Engineer: The target is a YqcC family protein from Methylobacter: MVCDKRQRIAELLFDVEVQLRRLNYWQVTVPSIEALSSGLPFSCDTLTFPQWLQFIFLPKMHNLIECSAPLPTACAITPYAKEYFKRTDAGVQTLLAHLNEIDTLLTDL

The starting binder is a nanobody, numbered sequentially along its chain: EVQLVESGGGLVQAGESLRLSCAASGSIFGIYLMGWYRQPPGKQREGVAAILSNGLTTYAESVKGRFAISKANAKNTVYLQMNSLRPEDTAVYYCKVDDGDLGYWGQGTQVTVSS

Predicted complex (target, then binder):
């Protein structure tokens, strides 16, 4: 049901955080106000993809779920993530799997 | 429609404190960033402080240690505590709320710091 998908997405958001921490992408320093204010997809002009996940995507998605607000559809996170990590050694497969499951669930809404 | 109402501005002497408030009303879903910007006389608008939906904060270097941003989630209200004010802090202060799609701006409140 819709509740099950939203709950599953919430679990996956936590799993993404776990992977960012395990891969040493989770940073303590918060980006500048200007970096957080990008109008481009994935904040590609001001943030790395792991920073976008940590400071934009995860907080926004958690907030939408917590407020029972409509979730986005057709995010296409997986293609962007695969391109970003295309030359990264082993260790990102689990992260990519979580992002793909999120994309699938958001598309099936 | 989202509406923002700033308050708390005014005239103070250097070294004094002010607290700005910004209350957001209307259909407020998906807000992940609330913040304060300022426009000094004759200059471009600049970021001052922001708070994310998860509580993390970020500050302009010129105000670190003197200004503190906070929010009251139940009231959809963001605050800016401004301590140790300097004449250089004189500006119109604007509240901004960002839902990831659109940014909403308040009308601004004047802060004037005299020496």
């Amino acid at each position: 049901m819709v509740c099950d998908k939203r709950q599953r997405i919430a679990e996956l958001l936590f799993d993404v955080e776990v992977q960012l921490r395990r891969l040493n992408y989770w940073q303590v320093t918060v980006p500048s106000i200007e970096a957080l204010s990008s109008g481009l997809p994935f904040s590609c002009d001001t943030l790395t993809f792991p920073q976008w996940l940590q400071f934009i995507f995860l907080p926004k998605m958690h907030n939408l779920i917590e407020c029972s607000a409509p979730l986005p559809t057709a995010c296409a996170i997986t293609p962007y993530a695969k391109e970003y990590f295309k030359r990264t050694d082993a260790g990102v497969q689990t992260l990519l799997a979580h992002l793909n499951e999120i994309d699938t669930l958001l598309t099936d809404l | 429609e989202v509406q923002l109402v700033e308050s708390g501005g005014g005239l103070v002497q250097a070294g004094e404190s002010l607290r700005l408030s910004c209350a957001a009303s209307g259909s407020i879903f998906g807000i992940y960033l609330m913040g304060w910007y300022r426009q000094p006389p004759g200059k471009q608008r600049e970021g001052v402080a922001a708070i994310l939906s998860n509580g993390l904060t970020t500050y302009a270097e010129s105000v670190k240690g003197r200004f503190a941003i906070s929010k009251a989630n139940a009231k959809n209200t963001v605050y800016l505590q401004m301590n140790s004010l300097r004449p250089e802090d004189t500006a119109v202060y604007y509240c901004k709320v960002d839902d990831g799609d659109l940014g909403y701006w308040g009308q601004g409140t004047q802060v004037t710091v005299s020496s």

Analyst: Every structure and binding effect here is a computed prediction rather than a measurement.

Engineer: Binder G30, in CDR1, only grazes target K60, N63 and L64. What does G30Y do?

Analyst: It scores below the starting design, which remains the incumbent. Tyrosine packs against all three, but neighbouring I31 loses its backbone hydrogen bond to target N63, so fitting the ring may displace the loop.

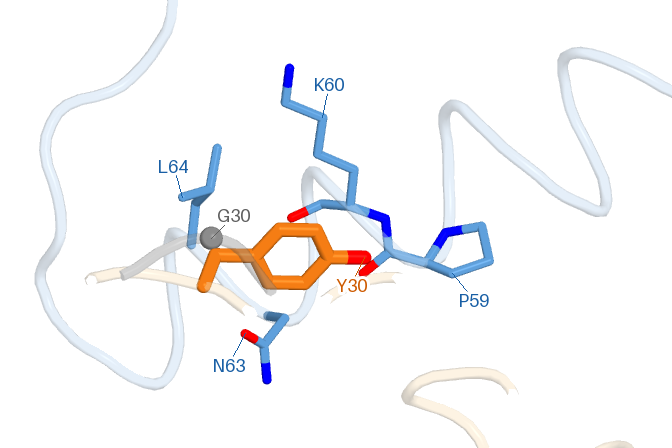
G30Y beside target K60, N63 and L64, with the old side chain gray, the new one orange and target residues blue. Here and below, any dashes link polar atoms that lie close in one sampled model; the discussion ignores those that don't recur across predictions.

Engineer: Binder A50, in CDR2, rests against target I33. How does A50S fare?

Analyst: The mutation is predicted to be very harmful. Serine hardly touches I33, and its hydroxyl probably suits that hydrophobic neighbour poorly.

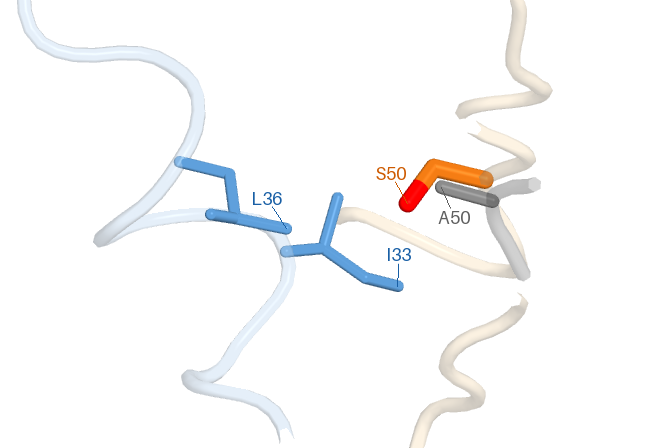
A50S near target I33 and L36.

Engineer: T58, in CDR2, packs against target V30 and I33 and hydrogen-bonds to the P31 backbone. What about T58I?

Analyst: That design scores far below the incumbent and has no reliable placement on the target. Isoleucine removes the hydroxyl and adds bulk, and either might contribute.

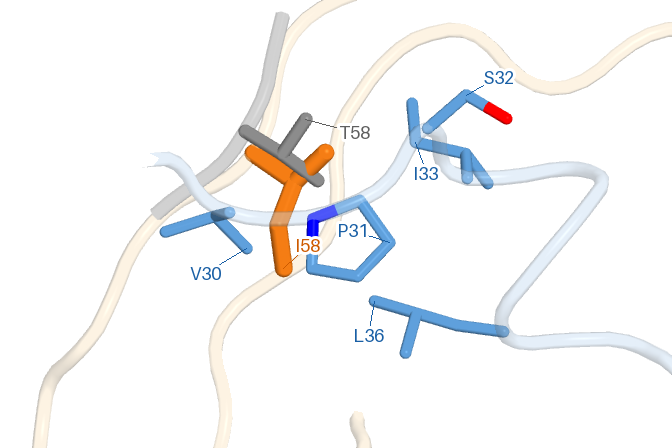
T58I near target V30, P31 and I33.

Engineer: L52, also in CDR2, brushes target L36 and F55. What happens with L52Q?

Analyst: By the model, the nanobody is much less likely to bind. No trustworthy pose emerges, so I can only infer that a polar amide is unwelcome beside these hydrophobic residues.

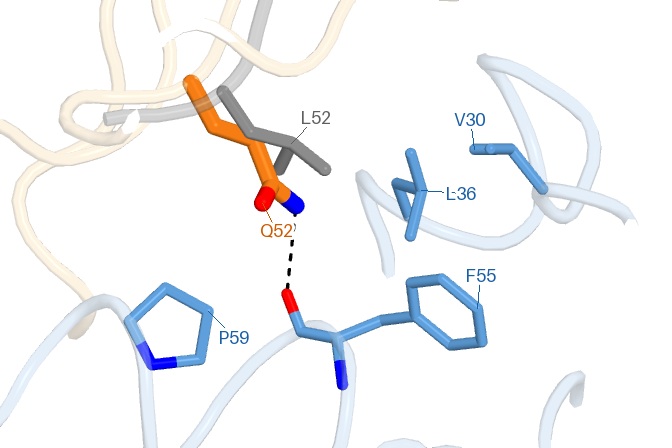
L52Q near target L36 and F55.

Engineer: And L52W, replacing the same lightly touching leucine?

Analyst: It scores about level, so leucine stays. Tryptophan covers target V30, L36, F55 and P59 and hydrogen-bonds to the F55 backbone. Binder S53 and N54 lose their contacts, however, which may cancel the gain.

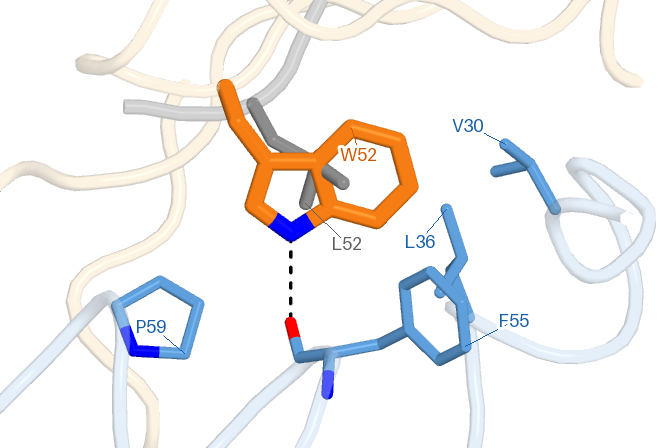
L52W near target V30, L36, F55 and P59.

Engineer: Y32, in CDR1, lies against target I56 and K60. What does Y32F change?

Analyst: It is predicted to be harmless, without displacing the incumbent. Phenylalanine keeps both contacts, although binder D99 loses its backbone hydrogen bond to K60. The tyrosine hydroxyl appears dispensable in this design.

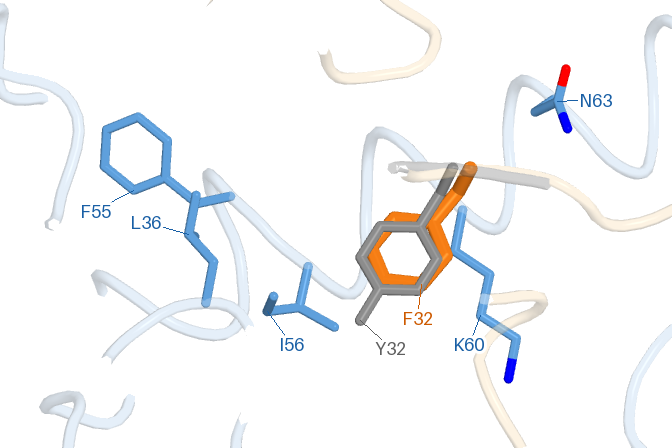
Y32F near target I56 and K60.

Engineer: G100, in CDR3, just reaches target K60. How does G100Q compare?

Analyst: It scores above the start and becomes the incumbent. Glutamine packs against target L64, and binder D101 gains a salt bridge to target K60. New hydrogen bonds link the binder's G30 backbone to target N63, and binder Y32 to the target's F55 backbone. These gains probably outweigh the contacts lost by binder F29, L33 and S53.

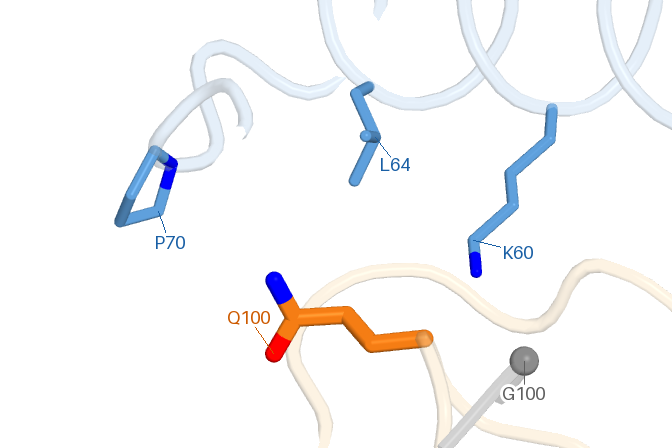
G100Q near target K60 and L64, with the old binder laid onto the new pose.

Engineer: With Q100 in place, binder T58 still touches target V30 and I33 and bonds to the P31 backbone. What about T58V?

Analyst: The mutation is predicted to be harmful. Valine, nearly threonine's shape, packs against target V30, S32 and I33 but cannot make the hydrogen bond, suggesting that the hydroxyl matters.

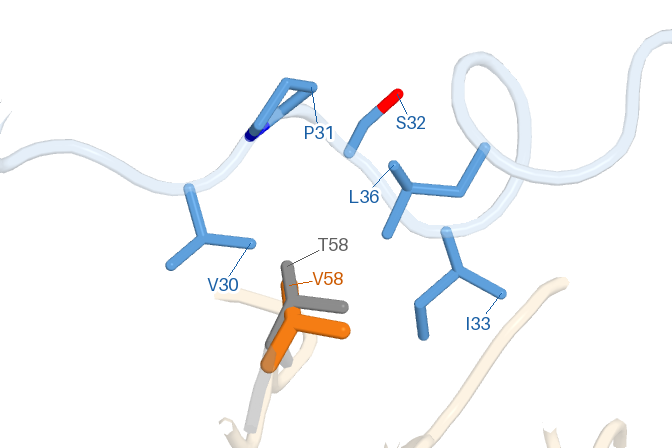
T58V near target V30, P31, S32 and I33.

Engineer: And T58S, starting from those same threonine contacts?

Analyst: This design also scores below the incumbent. Serine keeps the bond to target P31 but loses the packing. Together, the variants suggest that this site uses both threonine's hydroxyl and its methyl group.

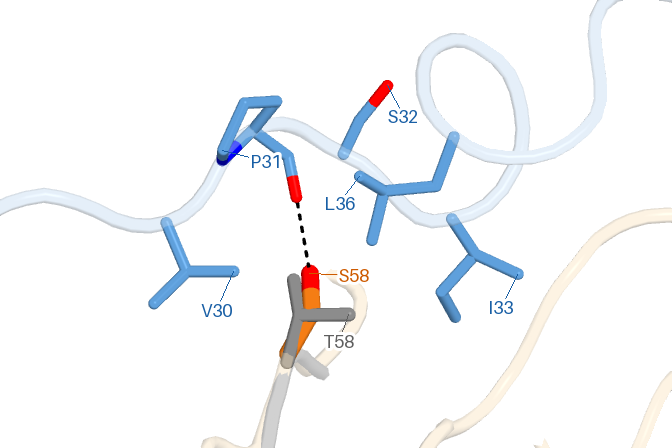
T58S near target V30, P31 and I33.

Engineer: S53, in CDR2, sits against target N63. What comes of S53R?

Analyst: Binding becomes far less likely, by the model. Arginine contacts target P59, H62 and N63 and forms a salt bridge with E66, but binder Y32 and L56 both lose their hold on target F55. Accommodating the long side chain may cost more than its new contacts return.

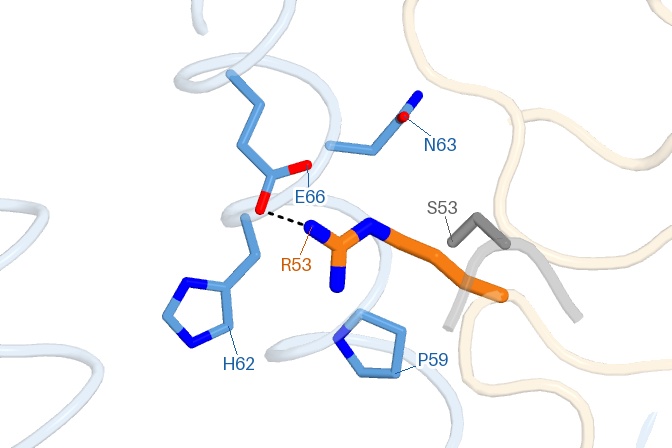
S53R near target P59, H62, N63 and E66.

Engineer: D101, in CDR3, has that salt bridge to target K60. How does D101N do?

Analyst: It scores about the same, and aspartate stays. Asparagine hydrogen-bonds to K60, so a neutral polar partner may suffice. Elsewhere, binder L52 and N54 gain packing while Q100 loses it.

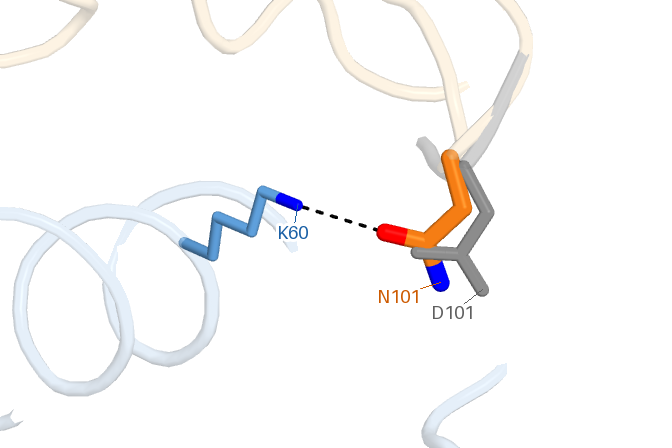
D101N beside target K60.

Engineer: Binder Y32 now packs against target I56, P59 and K60 and bonds to the F55 backbone. What about Y32D?

Analyst: It is predicted to be very harmful, and the complex has no dependable pose. Since phenylalanine is tolerated in the starting design, the likely problem is trading a broad aromatic surface for a short, charged group.

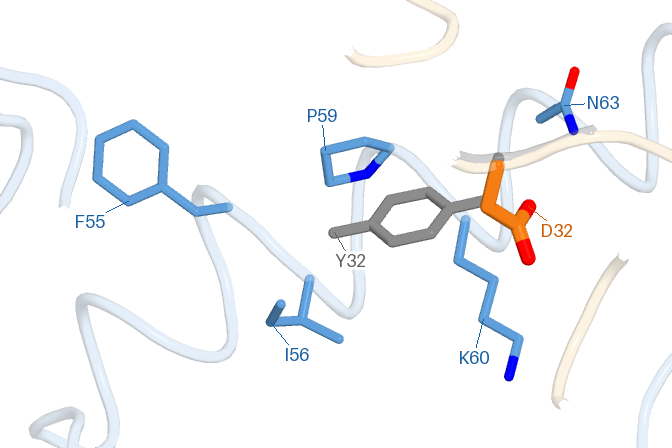
Y32D laid onto the earlier design's pose, near target F55, I56, P59 and K60.

Engineer: K96, in CDR3, makes only glancing contact with target S37. What does K96Y do?

Analyst: By the model, this design is more likely to bind, and it becomes the incumbent, carrying Q100 along. Tyrosine packs against S37, binder L33 meets target I33 and L36, and binder L52 meets L36 too. The ring may help seat this hydrophobic patch, although binder T58 and Q100 lose their packing against target I33 and L64, respectively.

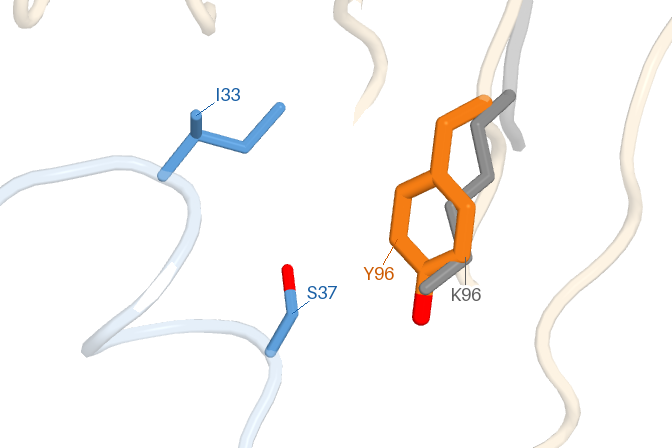
K96Y near target I33 and S37.

Engineer: I31, in CDR1, hydrogen-bonds to target N63 through its backbone. How does I31L fare?

Analyst: The swap is predicted to be harmless, but is not carried forward. The backbone bond survives, and binder S53 gains a hydrogen bond to the target's P59 backbone. A similar hydrophobic side chain seems to serve equally well.

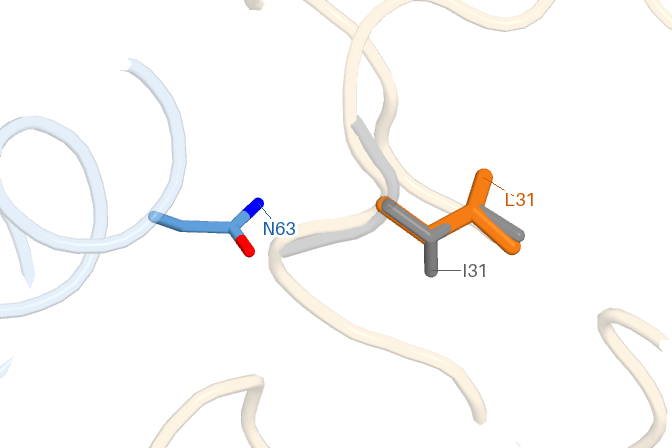
I31L beside target N63.

Engineer: And I31N, at the same backbone-bonded position?

Analyst: It scores below the incumbent. The bond to target N63 persists, while binder T58, in another loop, loses packing against target P31 and S32. The local contacts don't explain the drop, though a hydrophobic side chain may support CDR1's shape.

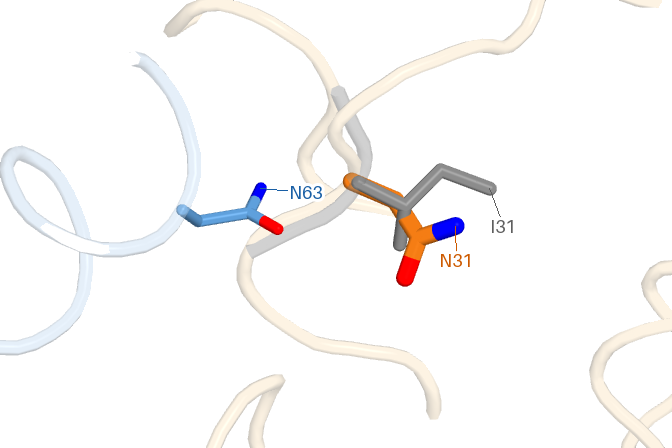
I31N beside target N63.

Engineer: Binder G30 now makes a backbone hydrogen bond to target N63. What does G30Y do in this incumbent?

Analyst: It scores roughly level, so glycine stays. Tyrosine trades that bond for packing against target L64, C67 and A69. This time binder I31 keeps its own bond to N63, which may be why the same mutation fares differently.

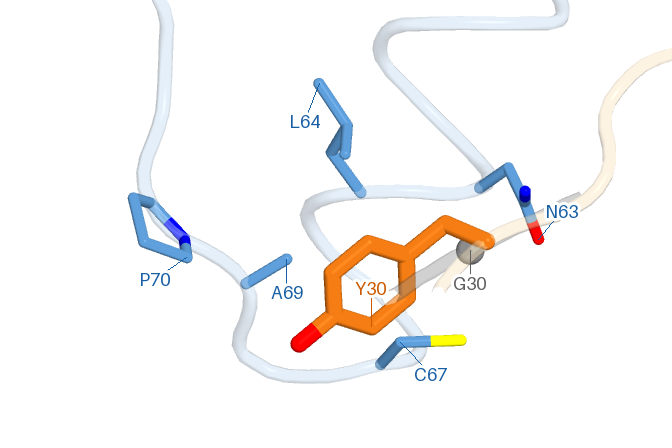
G30Y near target N63, L64, C67 and A69.

Engineer: N54, in CDR2, skims target P59. What happens with N54L?

Analyst: The design scores far below the incumbent. Leucine finds no stable contact, and binder S53 and L56 come away from target N63 and F55, respectively. Asparagine often supports tight turns, so it may be holding its neighbours in position.

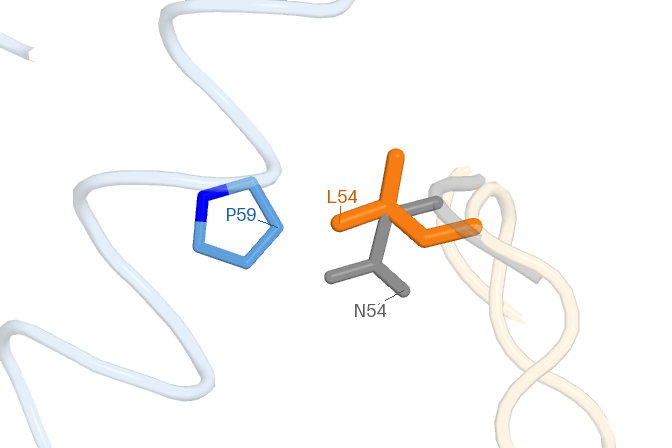
N54L beside target P59.

Engineer: Which design is best overall?

Analyst: K96Y/G100Q, which scores far above the start and has a confidently predicted interface: EVQLVESGGGLVQAGESLRLSCAASGSIFGIYLMGWYRQPPGKQREGVAAILSNGLTTYAESVKGRFAISKANAKNTVYLQMNSLRPEDTAVYYCYVDDQDLGYWGQGTQVTVSS

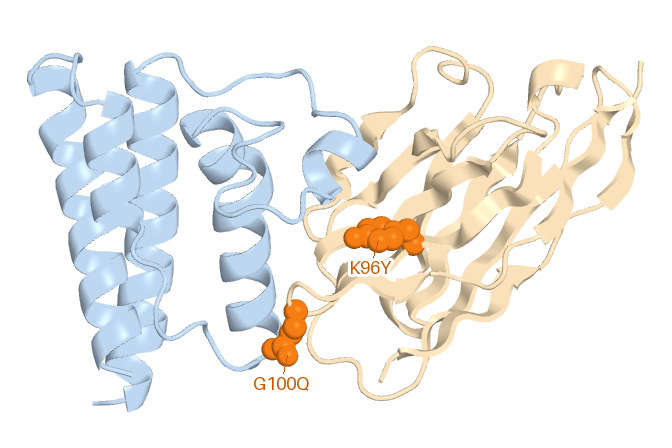
The final complex, with the target pale blue, the binder pale orange and the K96Y/G100Q side chains as orange spheres.

Engineer: What does this target want from a binder?

Analyst: The predictions favor hydrophobic cover for target V30, I33, L36 and F55, supplied by binder L33, A50, L52 and L56. Framework Y37 adds packing against target I33 and a hydrogen bond to S37, where binder Y96 also packs. Binder position 58 does best with threonine, which both packs and bonds to the target backbone.

Along the target's helix from F55 to L64, they favor an aromatic ring at binder position 32, CDR1 backbone hydrogen bonds to target N63, and acidic or polar partners for target K60, here D98 and D101. Glutamine is preferred to glycine at binder position 100, although its own packing does not persist.

They disfavor the polar replacements tried at binder positions 31, 32, 50 and 52, as well as arginine at 53 and leucine at 54. Larger side chains that add contacts while dislodging existing ones often bring no predicted gain.